# Nanobody mutations against a GIY-YIG nuclease family protein

The target is a bacterial GIY-YIG nuclease family protein: MTTEKRKQLKDAYRDRHPEMGVLFFRCTPTSETFLMSATDIPAKFNHLRFQLADGLCPNKRLQELWKEYGEAAFETGTVKTLKYDDPNADHTEDLELLLELCLLDDPSSQRLWK

The starting nanobody, numbered sequentially along its chain: QVQLVESGGGLVQAGDSLRLSCAASGLDISNYDLGWFRQAPGREREFVASIRQSLIIYYGTDSVKGRFAISRDNAKNTMYLQMNSLKPEDTAVYYCAAFRFDPGGTLEVYWGQGTQVTVSS

Backbone model:
């Protein structure tokens, strides 16, 4: 493997680090906020939005609010992130800590999952 | 090199007390928030208690809050978890953690290796 090729592989690896951390859905009319950890935040948002559109979100309250107020009434985004070197390593403990910290910082928030 | 080392675990009977210690090296705990987590076999790691740099204390459940007390001794670079009125449901490996956010909102965290607490009925 050439030096140039090795650099290209390192750059590609770096560029494929999806944002990892805690995401939120906030129903603006009710101020209800749902938090969840994710190893790939953009992918998790896509998955959850598909579930909500199809009426299949496992969180019953979030699904009710989505049906009642619609997607436009929600704010979504990232609360906090976790830095990582290896996307394939086990980040479960760090993400659980991060989620707990986010929940403690916002007493009005609740877990999206479980 | 950062190390957190838990000690004070063991086998006890329901109703007993234990005091866990978490000694830090390679970092100054006065610059960190501190916490305890626990993991029972086949279960996910769960939050027990934390004590912030501001000395504000959080507990994971009401059951823990009435029985457990977290504290820190910055001069000894050590934190503690006093566990009273222990129940079989408290059986777990207990992990200490030191954590803080950088200015960009990214988590910095160090974990200890854990100490076993077993509570028999």
């Amino acid at each position: 493997m050439t030096t140039e090729k090795r650099k290209q592989l390192k750059d590609a690896y770096r560029d494929r680090h999806p944002e990892m951390g805690v995401l939120f859905f906030r129903c603006t009319p009710t101020s209800e906020t749902f938090l969840m950890s994710a190893t790939d935040i953009p992918a998790k948002f896509n998955h959850l939005r598909f579930q909500l559109a199809d009426g299949l979100c496992p969180n019953k309250r979030l699904q009710e609010l989505w049906k009642e107020y619609g997607e436009a009434a929600f704010e979504t985004g990232t609360v906090k992130t976790l830095k990582y070197d290896d996307p394939n390593a086990d980040h479960t403990e760090d993400l659980e800590l991060l989620l707990e910290l986010c929940l403690l910082d916002d007493p009005s928030s609740q877990r999206l999952w479980k | 090199q950062v190390q957190l080392v838990e000690s004070g675990g063991g086998l006890v009977q329901a109703g007993d007390s234990l005091r866990l210690s978490c000694a830090a090296s390679g970092l100054d705990i006065s610059n960190y928030d501190l916490g305890w987590f626990r993991q029972a076999p086949g279960r996910e790691r769960e939050f027990v208690a934390s004590i912030r740099q501001s000395l504000i204390i959080y507990y994971g459940t009401d059951s823990v809050k009435g029985r457990f007390a977290i504290s820190r001794d910055n001069a000894k670079n050590t934190m503690y978890l006093q566990m009273n009125s222990l129940k079989p449901e408290d059986t777990a490996v207990y992990y200490c953690a030191a954590f803080r956010f950088d200015p960009g909102g990214t988590l910095e965290v160090y974990w200890g290796q854990g100490t076993q607490v077993t509570v028999s009925s």

Every structure and binding outcome here is a prediction, with no measured affinity behind it.

Trial 1. Y58->M + G105->L is strongly disfavored by the calculation against the starting design, which remains the reference. The binder's Y58, in CDR2, rests on target L104, while G105, in CDR3, forms a backbone hydrogen bond with target T81. The mutant has no reliable bound pose, so its contacts cannot show which mutation is responsible.

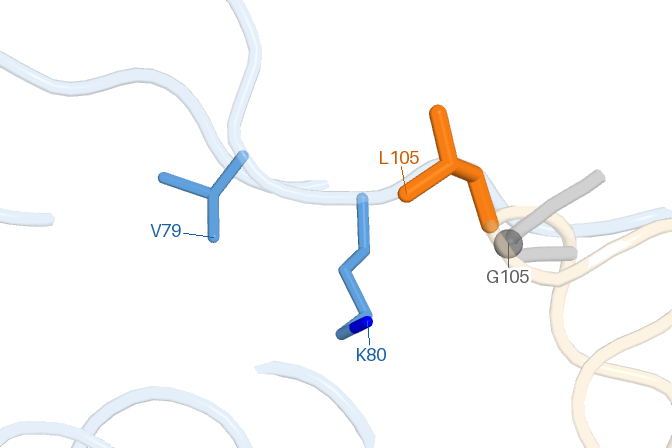
G105->L beside target V79 and K80, with the old side chain in gray, the new one in orange and target residues in blue. Throughout, dashed lines are the polar contacts of just the one model drawn; the text goes by what most predictions agree on, which may be fewer bonds.

Trial 2. Y58->L + L107->H is computed to be highly unfavorable. The binder's L107 pairs its backbone with target T81 and nestles against target L82, L97 and L98. A polar histidine plausibly suits these leucines poorly, although the mutant cannot be placed with confidence and position 58 changes too.

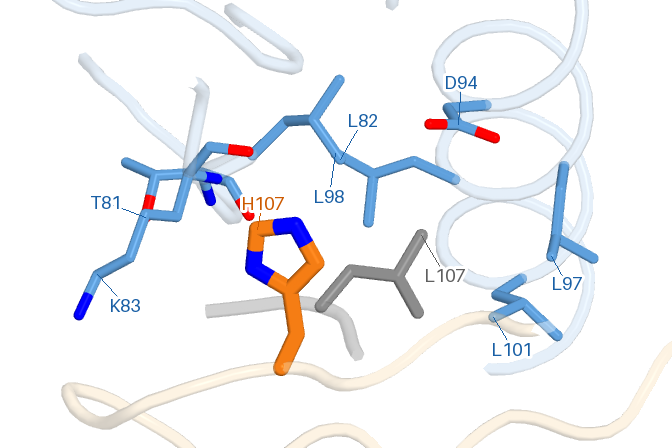
L107->H, overlaid on the reference pose, with target T81, L82, K83, D94, L97, L98 and L101.

Trial 3. Y58->K + L107->M gives a better predicted binder and becomes the reference. K58 keeps the contact with target L104 and adds a hydrogen bond to its backbone. M107 gives up target L82 but still touches L97 and L98, and its backbone now bonds with both T81 and K83. Flexible, hydrophobic methionine may help CDR3 settle along the target strand, though either mutation could supply the gain.

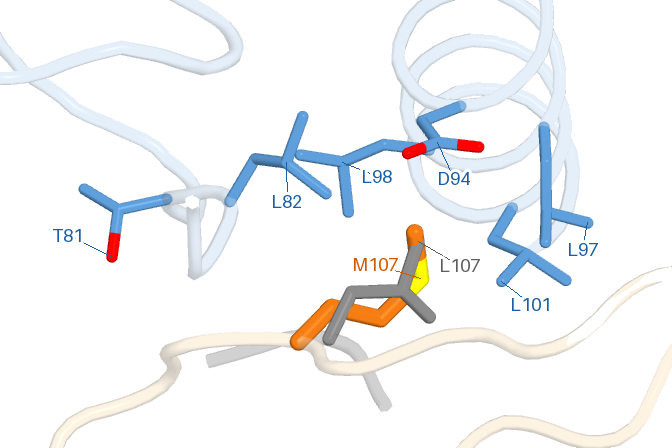
L107->M among target T81, L82, D94, L97, L98 and L101.

Trial 4. K58->Y + F101->Y is strongly disfavored by the calculation. Restoring tyrosine at binder position 58 removes the hydrogen bond to target L104. In CDR3, F101 lies against target K80, L98 and L101, whereas Y101 loses the contact with L101. The added hydroxyl may be unwelcome on this greasy patch, but both losses could matter.

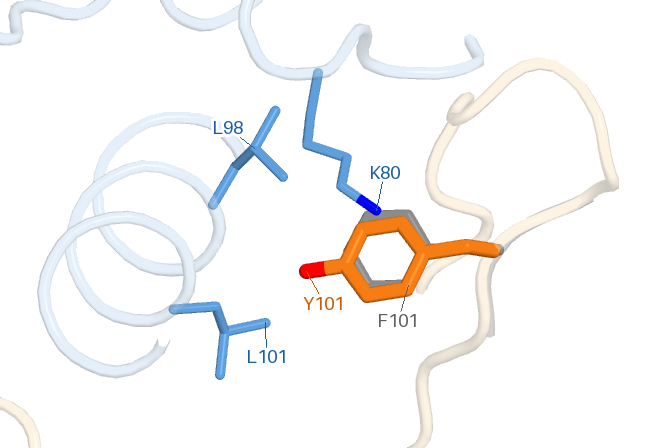
F101->Y with target K80, L98 and L101.

Trial 5. F99->W + F101->M makes a much poorer predicted binder. In CDR3, W99 preserves the contacts with target L97 and L101. M101, however, retains only target K80, and the binder's T106 loses touch with target L82. The lost packing points toward removal of the F101 ring as the likelier cause.

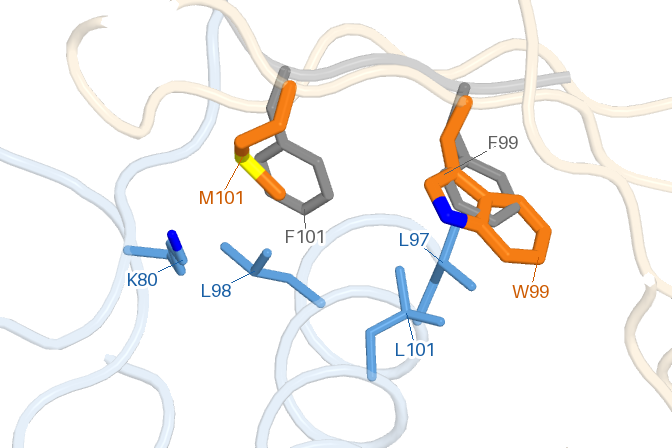
F99->W + F101->M with target K80, L97, L98 and L101.

Trial 6. F101->M + E108->G is computed to be very unfavorable. Again M101 lets go of target L98 and L101, while glycine at binder position 108 all but removes a contact with target K83. An extra hydrogen bond from the binder's G105 backbone to target T81 does not compensate. Methionine seems unable to cover the surface that a flat ring does.

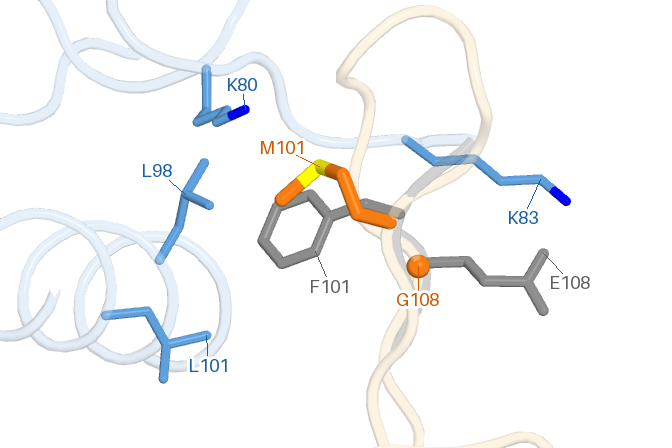
F101->M + E108->G with target K80, K83, L98 and L101.

Trial 7. With K58->F + V109->Y, the nanobody is a far poorer predicted binder. Phenylalanine cannot supply lysine's hydrogen bond to target L104. The binder's V109, in CDR3, sits against D94 and L97 on the target helix, where tyrosine may be too large. No dependable pose emerges to confirm either idea.

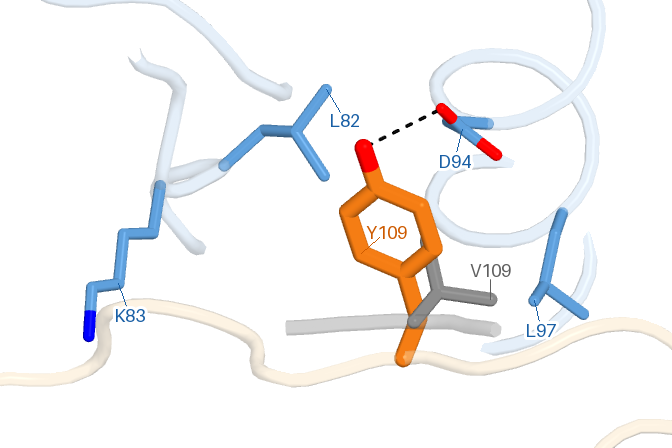
V109->Y near target L82, K83, D94 and L97.

Trial 8. G105->Y + V109->F is heavily disfavored by the calculation. Two small binder residues, one at the target strand and one at the helix, acquire aromatic rings together. Crowding is a reasonable guess, but the modelled complex is too uncertain to locate a clash.

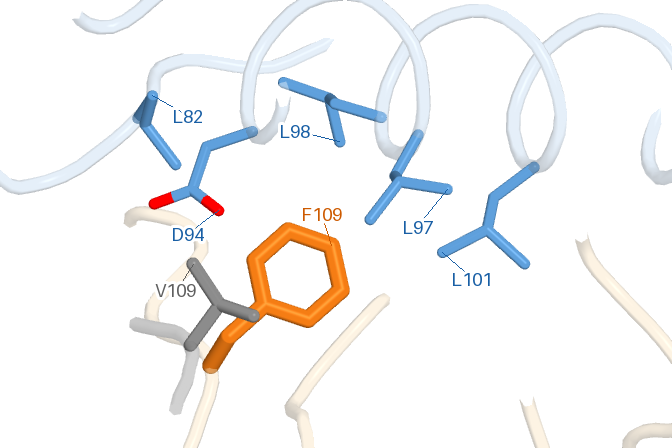
V109->F near target L82, D94, L97, L98 and L101.

Trial 9. M107->N + V109->Y is computed to be strongly unfavorable. No trustworthy pose results, but the old contacts suggest a reason: short, polar asparagine would poorly replace methionine against target L97 and L98. Position 109 also carries a ring again, so the blame cannot be divided.

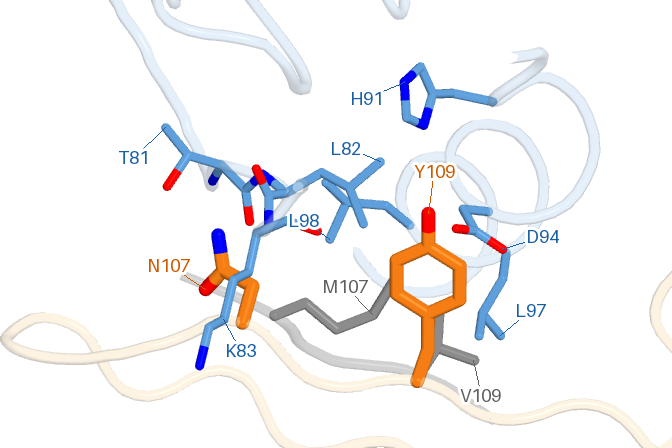
M107->N + V109->Y, overlaid on the reference pose, with target T81, L82, K83, H91, D94, L97 and L98.

Trial 10. Y59->F + F101->Y yields a much poorer predicted binder. The binder's Y59, in CDR2, has no lasting contact with the target, so suspicion falls on the new hydroxyl at position 101, near target L98 and L101. That agrees with trial 4, though this mutant has no reliable pose to inspect.

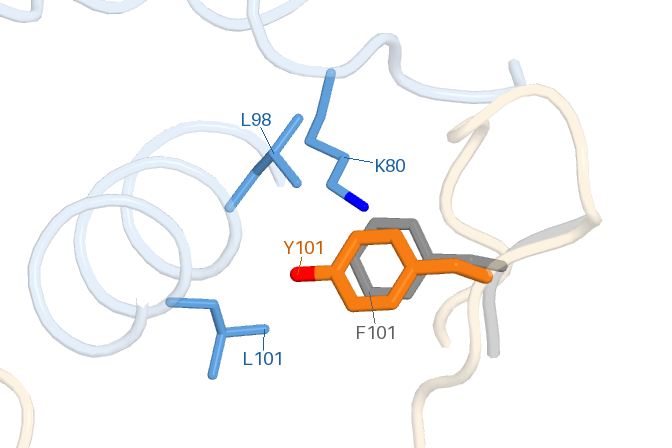
F101->Y beside target K80, L98 and L101.

Trial 11. G104->Y + G105->N is favored by the calculation, and both mutations join the reference. The binder's N105 keeps the backbone pairing with target T81, and now also leans on target K80 and hydrogen bonds to it. An amide is a natural partner for lysine's amino group. Y104 makes no persistent target contact, so N105 offers the more visible explanation, although replacing either glycine could also stiffen the loop.

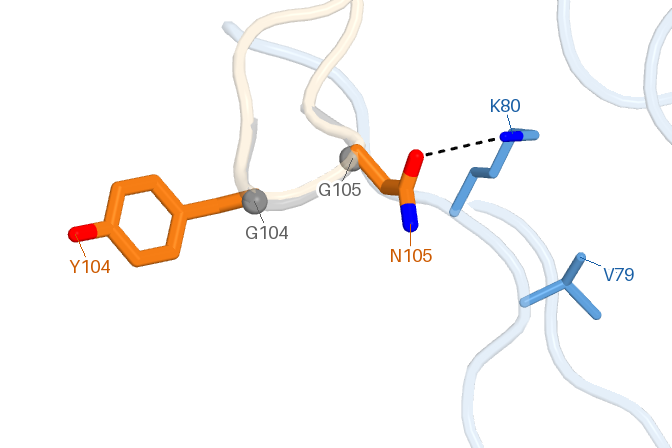
G104->Y + G105->N with target V79 and K80.

Trial 12. R52->Y + V109->I is computed to be unfavorable. The binder's R52, in CDR2, forms a salt bridge with target D105, which tyrosine trades for a glancing contact with target L101. I109 touches target D94 and L97 just as valine does. The cost could come from the lost charge pair or from isoleucine's extra bulk.

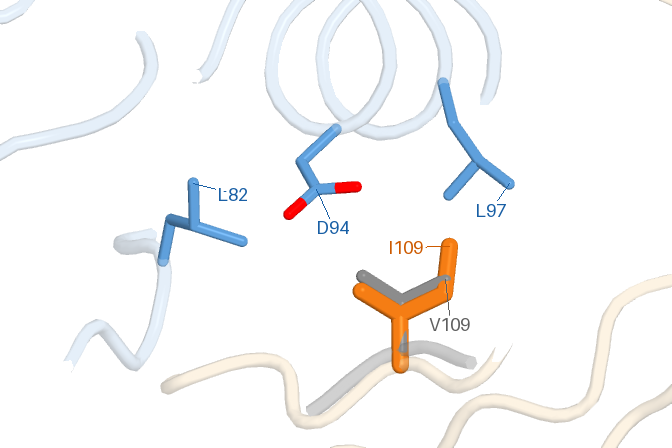
V109->I with target L82, D94 and L97.

Trial 13. F99->M + N105->F is strongly disfavored by the calculation. The binder loses an aromatic ring that rests on target L97 and L101, along with the amide that bonds to target K80. Either loss could hurt, and the mutant's placement is too doubtful to say more.

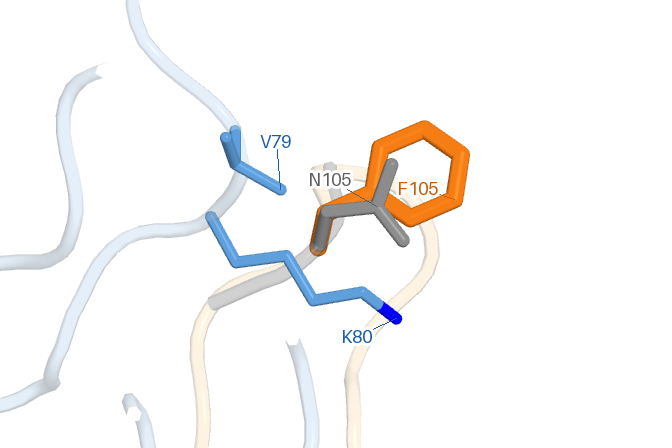
N105->F beside target V79 and K80.

Trial 14. Y59->F + T106->S produces a poorer predicted binder. Either ring at binder position 59 only grazes target L104. Serine keeps threonine's hydrogen bond to target T81 and its contact with K83, but loses L82, suggesting that threonine's methyl group does useful work. A new salt bridge between binder D102 and target K83 does not make up the difference.

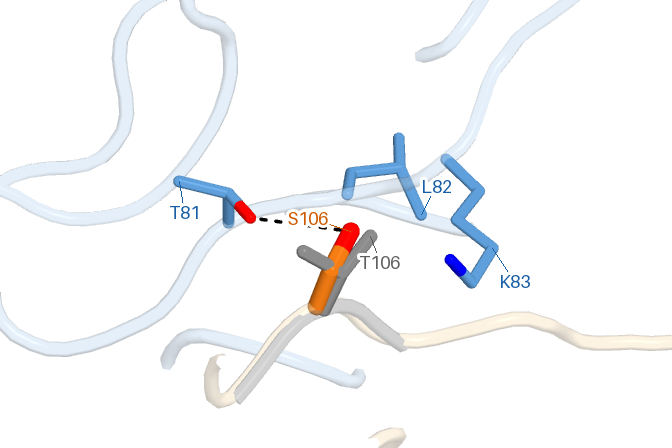
T106->S with target T81, L82 and K83.

Trial 15. N105->D + V109->I is computed to be highly unfavorable. The new aspartate forms a salt bridge with target K80 and keeps the backbone pairing with T81, while I109 retains valine's partners. Elsewhere, binder R45 gains a salt bridge with target E93, binder R52 loses its bridge with target D105, and binder T106 leaves target L82. These mixed changes do not readily explain so large a drop.

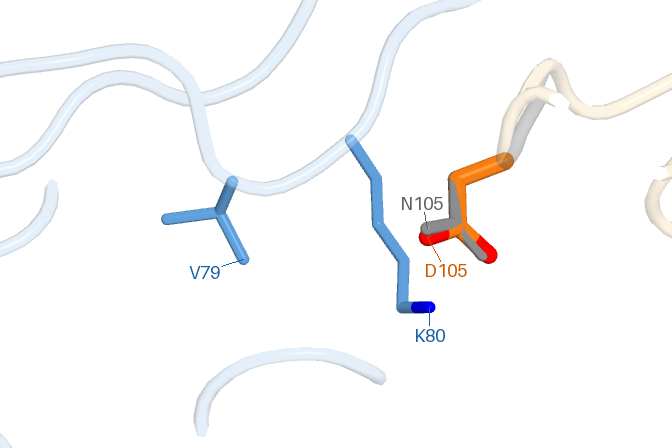
N105->D beside target V79 and K80.

Trial 16. R52->E + F99->W is favored by the calculation and becomes the reference. W99 lies on target L97 and L101, perhaps covering them more fully with its larger ring, which strengthens the suspicion against M101 in trial 5. E52 has no stable target contact, and target D105 now pairs with the binder's K58 instead. The R52 salt bridge is therefore dispensable here, and its loss alone may not explain trial 12. Neither mutation is tested by itself.

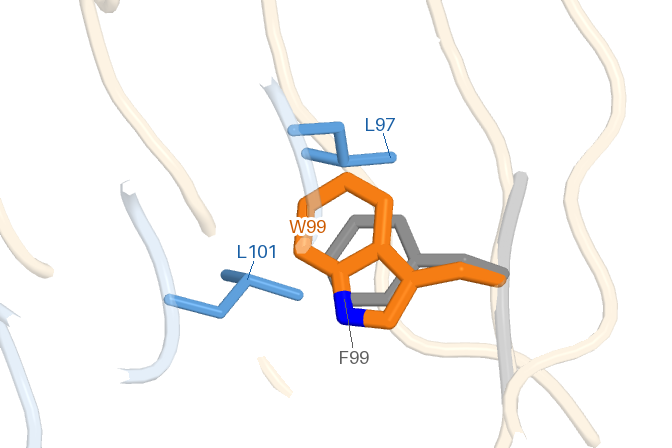
F99->W with target L97 and L101.

The best design overall comes from trial 16 and is a far better predicted binder than the start. It carries R52->E + Y58->K + F99->W + G104->Y + G105->N + L107->M.

Its sequence is: QVQLVESGGGLVQAGDSLRLSCAASGLDISNYDLGWFRQAPGREREFVASIEQSLIIKYGTDSVKGRFAISRDNAKNTMYLQMNSLKPEDTAVYYCAAWRFDPYNTMEVYWGQGTQVTVSS

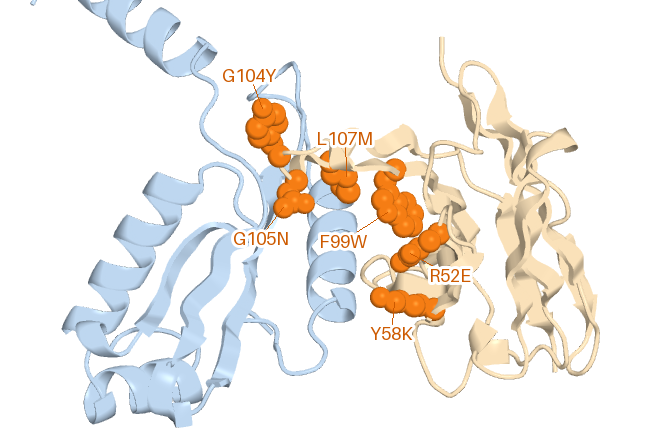
The whole final complex, with the target in pale blue, the binder in pale orange and side chains that differ from the start as orange spheres.

Against this target, the predictions favor a binder that covers the leucines of the helix while pairing its CDR3 backbone with the neighboring strand. For target L97, L98 and L101, that means hydrophobic side chains on the binder: tryptophan or phenylalanine at 99, phenylalanine at 101, methionine or leucine at 107, and a compact valine at 109. Framework residues F37, F47 and W111, never varied here, extend the cover over target L97 and L104.

Along the strand, the calculation favors backbone hydrogen bonds from binder positions 105 and 107, a neutral asparagine at 105 to meet target K80, and threonine at 106 for target T81 and L82. Lysine at binder position 58 suits target L104 and D105.

The predictions argue against polar residues at binder position 107, larger ones at 109, tyrosine or methionine at 101, and bulky hydrophobic residues or aspartate at 105. Because every trial changes two residues, these preferences are inferences. Across them, keeping the hydrophobic packing looks a safer guide to predicted binding than adding a salt bridge.